The target is transcription elongation factor GreA from Candidatus Roizmanbacteria.

Target sequence: MHTMTRTFTYMTQEGFDAITKEYEELQSNRPEFVKKLTQAADMGDRSENAAYSFAKRKLRSTDSRLRFLKKVIDHTKVSVPKQTEYIEIGSHVTVKLNDAEFTLHIVGLHEADPLNKKVSYRSPVGGALLNRRVGDLVKIQLEDRVIKYVVVGISI

Starting minibinder: MSEEKKELVKLYKQLLAIIYANLSEEERKEVKEKNKKLLKDFIEKIKDPEEFKKAKKVVRAMAGL

Modelled complex:
């Protein structure tokens, strides 16, 4: 059996623990969802279909979510930053843009939450910040503009 | 508050288009629904107009606006 090089993605320990916990909880809940679908299906006339339709949708979405989580878990490596000399996956980075200063958490793709300042290392912003040091001017080329950040702090 | 909310939603959608442009269709679907829920939850937690202003400032900076 020949396998090609597998591509892995990175995630924080907190993020990996969260998706692993969700996976385990969904697995443990699945038998109850099957039971409810069977009970709803055992009703004769499907005119009471609200319960059946809900149970069917719940099980389908559960199985879809389980497949997705399993795929992510199997292709993810945890990155734990170990130093503050340069930016790693998992680092907290304070940047300055014009008169705005804010702190970003460099995270994995599935942990991204821009409103809470979590940016993926795979995004243009996160990727441009990787391996940078305090004092660096970081230029990020977008389709229609350039963003310039100054790195003012790194922490873990 | 309603106008500040509308502006934040507009800016956030612009930011998402930038950040997630290179995803597969499957990944895009999962991220889109997650981010829609995250935005709703974030807006519901905002207590006053200054918090909307701060959030818009951060989103503009991240999007290069």
């Amino acid at each position: 059996m020949h396998t090609m090089t597998r591509t892995f993605t990175y995630m924080t320990q907190e993020g990996f623990d969260a998706i692993t916990k969700e996976y385990e909880e969904l697995q443990s809940n699945r038998p109850e969802f099957v039971k409810k679908l069977t009970q709803a299906a055992d009703m004769g006339d499907r005119s009471e279909n609200a319960a059946y339709s809900f149970a069917k949708r719940k099980l389908r979405s559960t199985d879809s979510r389980l497949r997705f989580l399993k795929k992510v878990i199997d292709h993810t490596k945890v990155s734990v930053p170990k130093q503050t000399e340069y930016i790693e996956i998992g680092s907290h980075v304070t940047v300055k843009l014009n008169d705005a200063e804010f702190t970003l958490h460099i995270v994995g793709l599935h942990e991204a939450d821009p409103l809470n300042k979590k940016v993926s290392y795979r995004s243009p912003v996160g990727g441009a910040l990787l391996n940078r040091r305090v004092g660096d001017l970081v230029k990020i080329q977008l389709e229609d503009r350039v963003i310039k950040y100054v790195v003012v702090g790194i922490s873990i | 508050m309603s106008e500040e909310k509308k502006e934040l939603v507009k800016l956030y959608k612009q930011l998402l288009a930038i950040i997630y442009a290179n995803l597969s269709e499957e990944e895009r679907k999962e991220v889109k629904e997650k981010n829609k829920k995250l935005l709703k939850d974030f807006i519901e937690k905002i207590k006053d107009p200054e918090e909307f202003k701060k959030a818009k400032k951060v989103v503009r900076a991240m999007a290069g606006l």

All structures and binding effects here are computed, not measured, and may be mistaken.

## Step 1: Positions 38 and 65

In which direction do the binder replacements Leu38Arg and Leu65Lys shift affinity?

Prediction: Downward; affinity likely drops.

In the starting design, our first template, Leu38 packs against target Asp113 and Leu65 against target Arg145. The variant has no reliable pose. Lysine might be repelled by Arg145, but neither replacement can be blamed individually.

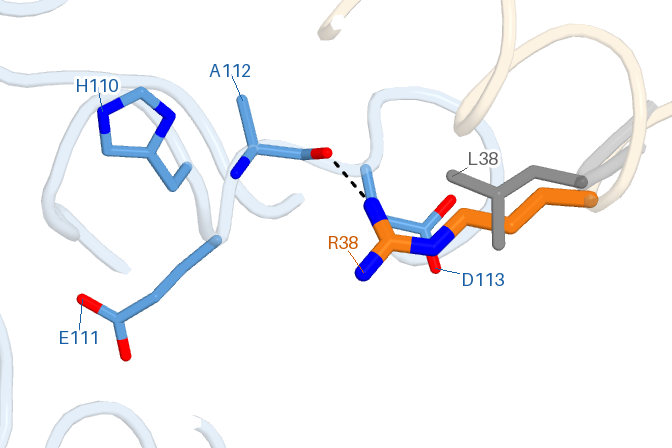
Leu38Arg near target His110 to Asp113, with the old side chain gray, the new one orange and target residues blue. Throughout, dashed lines are the polar contacts of just the one model drawn; the description keeps to bonds found in a majority of the models.

## Step 2: Position 27

Is Glu27Ile likely to strengthen binding?

Prediction: No, it probably weakens it greatly.

Glu27, in the binder's second helix, only grazes target Leu109. Isoleucine might seem a natural partner for leucine, yet the variant cannot be placed confidently. So faint a contact does not explain the loss.

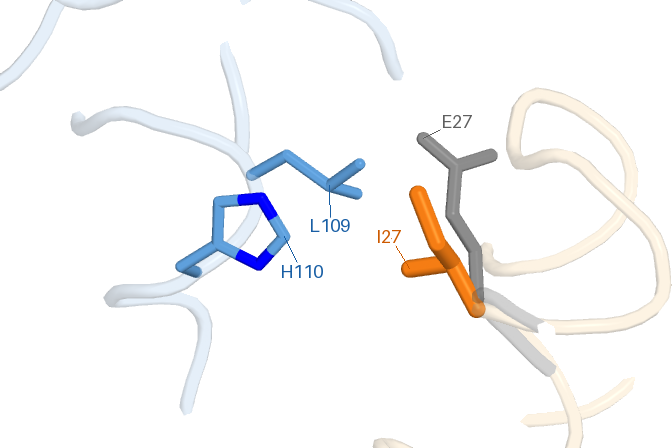
Glu27Ile near target Leu109 and His110, with the designs superimposed.

## Step 3: Position 34

How does Lys34Arg change binding to the target?

Prediction: It likely boosts binding greatly.

Lys34, in the second helix, hydrogen-bonds to the backbone of target His110. Arginine bonds to the backbone of Leu109, His110 and Ala112 and packs against His110. Its broad guanidinium group probably suits this loop because it can reach several carbonyls at once. Elsewhere, binder Glu30 gains a hydrogen bond to His110, and Ile19 and Glu26 meet target Pro124 and Lys71, respectively. This variant becomes the template.

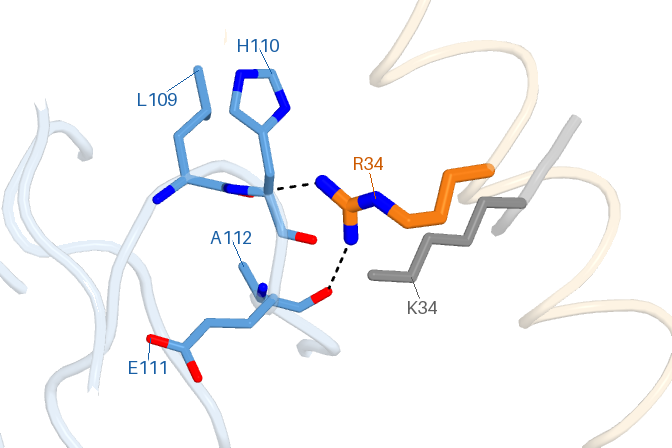
Lys34Arg beside target Leu109, His110, Glu111 and Ala112.

## Step 4: Position 12

Does binding survive Tyr12Met intact?

Prediction: No, it is expected to weaken sharply.

Tyr12, in the first helix, rests on target Leu115, as does methionine. Binder Leu16 and Ile19 gain packing on target Pro114, but Ile19 leaves Pro124 and Glu26 leaves Lys71. A rigid ring may seat the helix better than a flexible chain.

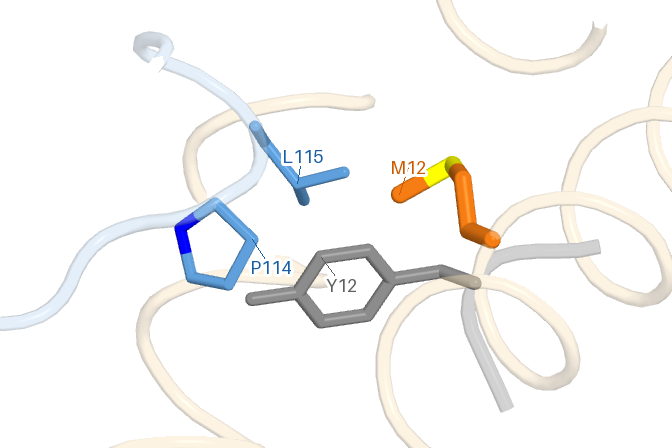
Tyr12Met beside target Pro114 and Leu115.

## Step 5: Positions 55 and 61

Is Ala55Val with Ala61Ser favourable or unfavourable for binding?

Prediction: Strongly unfavourable in the model.

Both lie in the third helix. Valine turns a glancing contact with target Leu115 into packing. Ala61 packs on target Phe102 and hydrogen-bonds through its backbone to Tyr149, whereas serine loses that bond and merely brushes Leu97, Ala100 and Phe102. The binder shifts. A hydroxyl may suit this nonpolar patch poorly, or valine may push the helix aside.

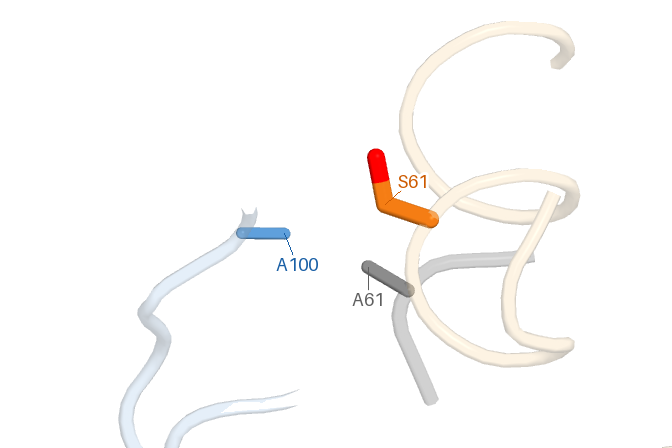
Ala61Ser near target Ala100, with the designs superimposed.

## Step 6: Positions 35 and 62

Which way do Asn35Asp and Met62Gln move affinity?

Prediction: Upward; affinity likely rises.

Asn35 hardly touches target Pro114, and aspartate makes no lasting contact. Met62, in the third helix, packs on target Pro114 and Val119. Glutamine gives up Val119 but keeps Pro114 and hydrogen-bonds to its backbone, which methionine's side chain cannot do.

Binder Glu30 also gains a salt bridge to target Lys71, and Ile18 and Asn22 replace Ile19 against target Pro124. Glutamine's bond is a plausible cause of the gain, though neither replacement is tested alone. Both join Arg34 in the template.

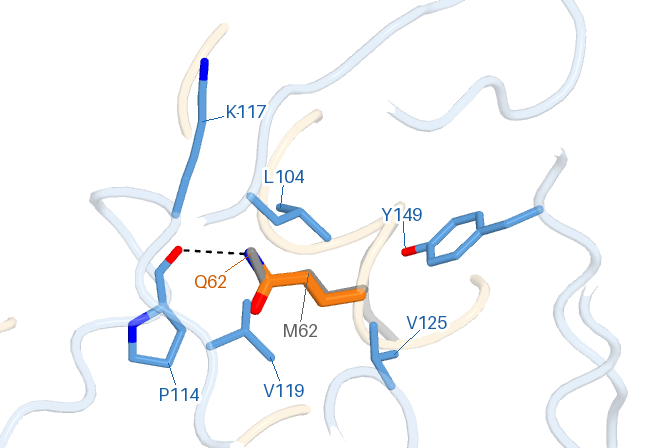
Met62Gln among target Pro114, Lys117, Val119 and Tyr149.

## Step 7: Position 34

Is Arg34Gln likely to strengthen binding?

Prediction: No, it probably weakens it considerably.

Glutamine preserves the packing and backbone hydrogen bond with target His110 but loses the bond to Leu109. Binder Leu39 also leaves target Leu115. A shorter, neutral amide seems unable to span the loop as arginine does.

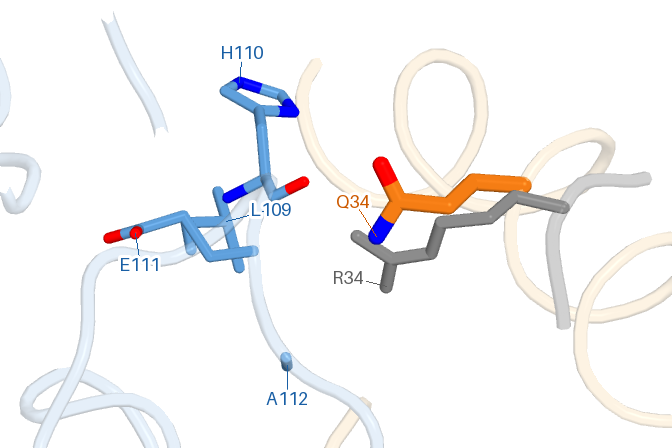
Arg34Gln beside target Leu109 to Ala112.

## Step 8: Position 34

What does Arg34Tyr do to binding?

Prediction: It likely erodes binding severely.

Arginine bonds to the backbone of target Leu109 and His110; with tyrosine, no dependable pose emerges. A stiff ring with a lone hydroxyl is probably a poor substitute for a flexible, charged hydrogen-bond donor.

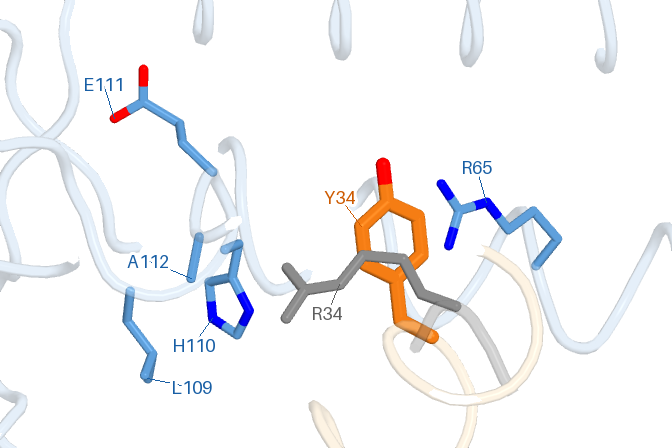
Arg34Tyr near target Arg65 and Leu109 to Ala112.

## Step 9: Positions 34 and 62

Does binding come through Arg34Gln and Gln62Met intact?

Prediction: No, modelled binding weakens greatly.

Gln34 still packs on target His110 but bonds to the backbone of Ala112 instead of Leu109 and His110. Met62 loses the hydrogen bond to target Pro114, while packing on Pro114 and Phe102 and bonding through its backbone to Tyr149. Arg34Gln alone is already costly in step 7, so this result says little about methionine, except that it offers no rescue.

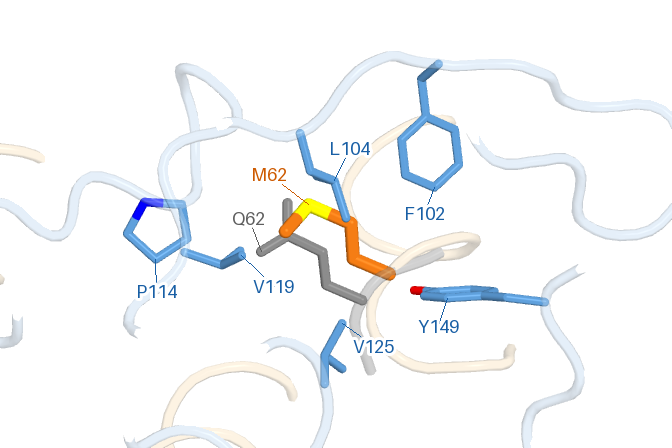
Gln62Met among target Phe102, Pro114 and Tyr149.

## Step 10: Positions 61 and 62

Is Ala61Met with Gln62Arg favourable or unfavourable?

Prediction: Likely very unfavourable.

In the template, Ala61 lies against target Phe102 and Gln62 bonds to target Pro114. The variant finds no convincing placement. Larger side chains could crowd this patch, and arginine could be repelled by target Lys117, but these effects cannot be separated.

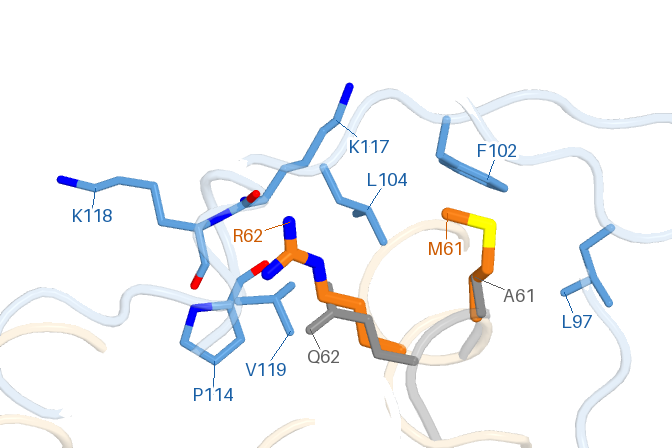
Ala61Met and Gln62Arg near target Phe102, Pro114 and Lys117, with the designs superimposed.

## Step 11: Positions 34 and 62

In which direction do Arg34His and Gln62Lys shift affinity?

Prediction: Downward; affinity likely falls steeply.

Both remove side chains that hydrogen-bond to the target's loop backbone, and the resulting pose is uncertain. Histidine lacks arginine's reach, while lysine brings charge into largely nonpolar surroundings. Either could be responsible.

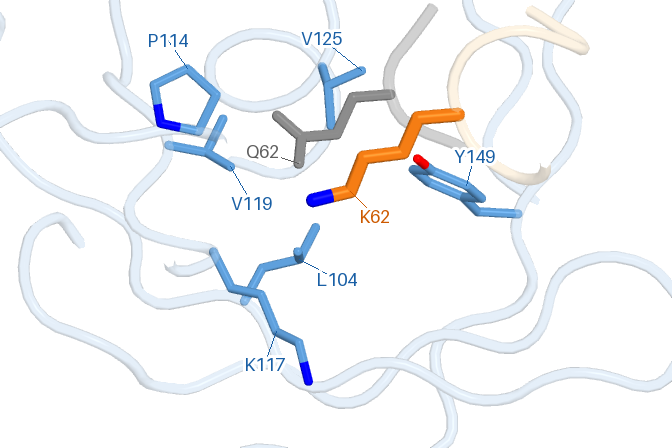
Gln62Lys near target Pro114, Lys117 and Val119, with the designs superimposed.

## Step 12: Position 65

Is Leu65Trp likely to strengthen binding?

Prediction: No, it probably weakens it.

Both side chains pack against target Arg145 at the binder's C-terminus. Tryptophan often pairs well with arginine, but here binder Ile18 and Asn22 lose target Pro124, and Glu27 loses target Leu109. The larger ring may disturb the fit elsewhere.

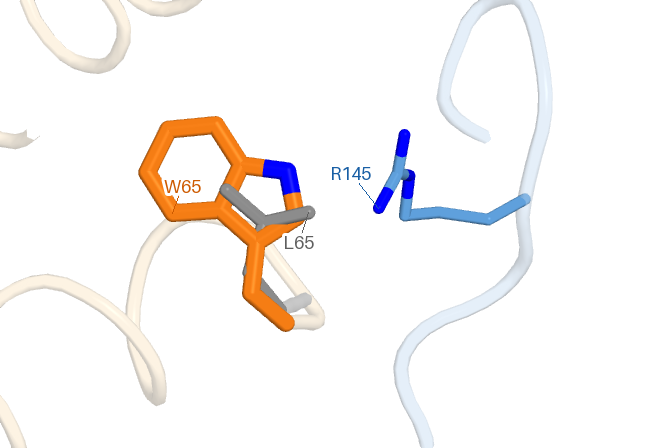
Leu65Trp beside target Arg145.

## Step 13: Position 26

How does Glu26Tyr change binding?

Prediction: It is expected to erode binding substantially.

In the current template, Glu26 of the second helix forms a salt bridge with target Lys71. Tyrosine leaves the binder without a trustworthy pose, probably because a neutral ring cannot replace that charge pairing.

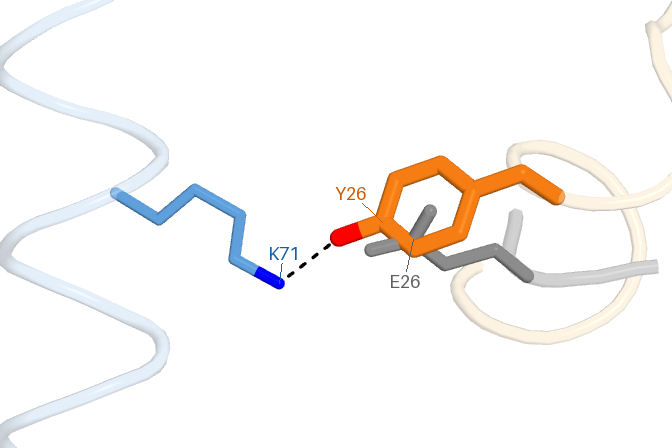
Glu26Tyr beside target Lys71.

## Step 14: Positions 39 and 63

Does binding survive Leu39Gly and Ala63Pro intact?

Prediction: No, it likely weakens drastically.

Leu39 packs on target Leu115, and the backbone of Ala63 hydrogen-bonds to target Arg145. The variant cannot be positioned reliably. Glycine removes a packing side chain, and both glycine and proline tend to destabilize helices, so either may contribute.

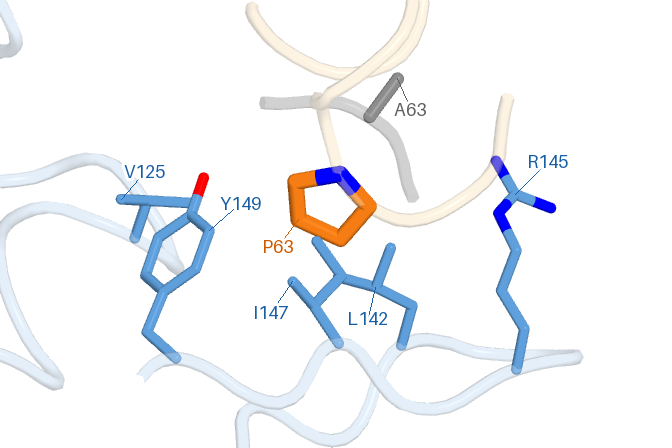
Ala63Pro near target Leu142, Arg145 and Tyr149, with the designs superimposed.

## Step 15: Position 8

Is Leu8Thr favourable or unfavourable for binding?

Prediction: Strongly unfavourable, as computed.

Leu8, in the first helix, only skims target Leu115, and threonine has no stable contact. The binder shifts: Tyr12 moves from Leu115 to target Pro114, and Leu38 leaves target Asp113. Leucine may support the binder's own helix packing, which a small, polar, branched residue would do less well.

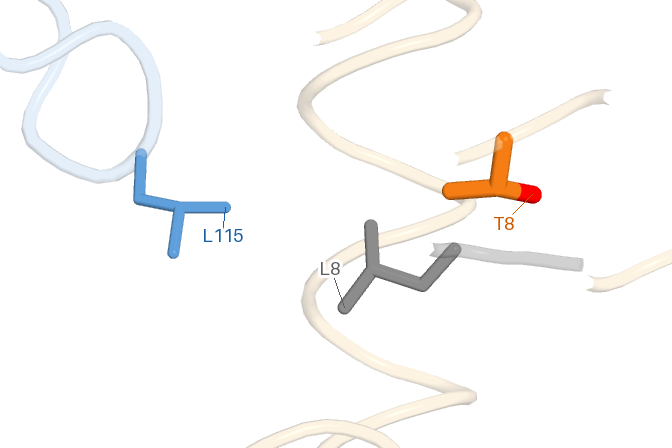
Leu8Thr near target Leu115.

## Step 16: Position 38

Which way does Leu38Pro move affinity?

Prediction: Downward; affinity likely drops a long way.

Leu38 packs against target Asp113. Proline makes no persistent contact, and the binder adopts a different pose. Lacking a backbone amide hydrogen, proline probably distorts the helix that also carries Arg34.

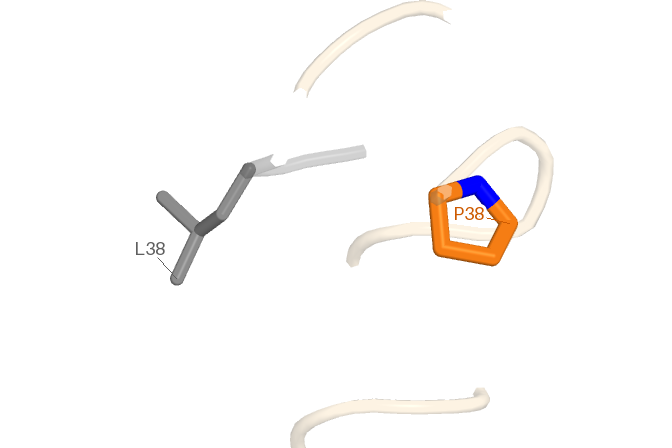
Leu38Pro with the designs superimposed and no target residue close enough to draw.

## Step 17: Position 59

Is Val59Phe likely to strengthen binding?

Prediction: No, it probably weakens it greatly.

Val59, in the third helix, makes only marginal contact with target Leu115. Phenylalanine yields no credible pose. The ring may be too bulky, although the contacts do not establish why.

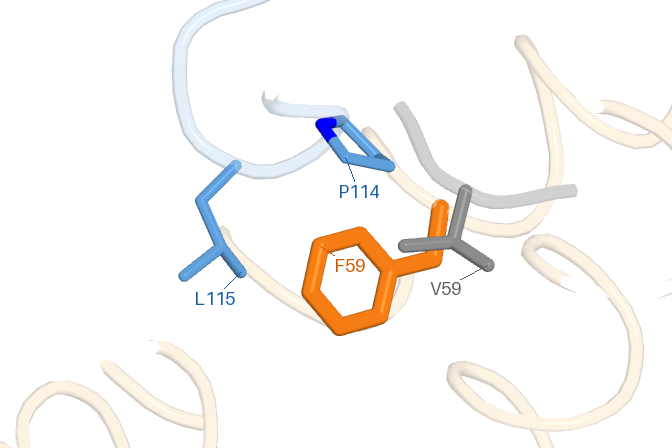
Val59Phe near target Pro114 and Leu115.

## What the target wants

The best design is the template from step 6, carrying Lys34Arg, Asn35Asp and Met62Gln. It has a confidently modelled interface and is predicted to bind far better than the starting design.

Final sequence: MSEEKKELVKLYKQLLAIIYANLSEEERKEVKERDKKLLKDFIEKIKDPEEFKKAKKVVRAQAGL

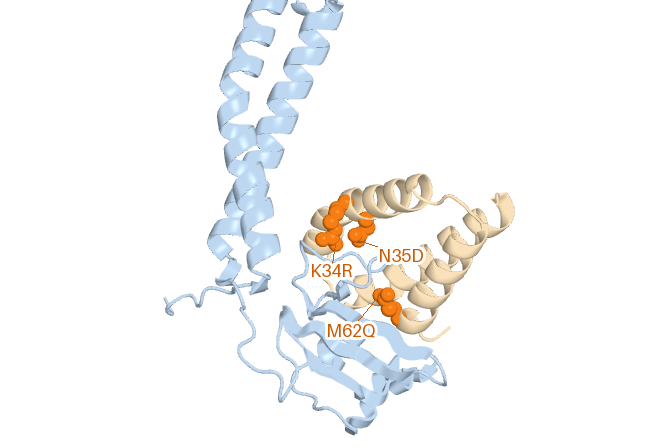
The final complex, with the target pale blue, the binder pale orange and side chains that differ from the start as orange spheres.

The predictions favor a binder that grips the target's loop from Leu109 to Lys117. Arginine at binder position 34 has the clearest support: it bonds to the loop backbone and outperforms lysine, glutamine and tyrosine. Glutamine at 62 bonds to target Pro114, though its predicted benefit is seen only together with Asp35.

Around these bonds, the models favor nonpolar packing, with binder Tyr12, Leu39 and Phe42 on target Leu115, Leu15 on Pro114, Leu38 on Asp113 and a small Ala61 on Phe102. Acidic side chains suit the target's basic residues: binder Glu26 and Glu30 pair with Lys71, and Glu27 with Arg122. Binder residues 63 and 64 offer backbone hydrogen bonds to target Arg145, with Leu65 packed alongside.

The predictions argue against removing the charge at 26 or 27, adding aromatic bulk at 59 or 65, and placing proline within the second helix. They also favor keeping Leu8 and Val59, which matter despite hardly touching the target.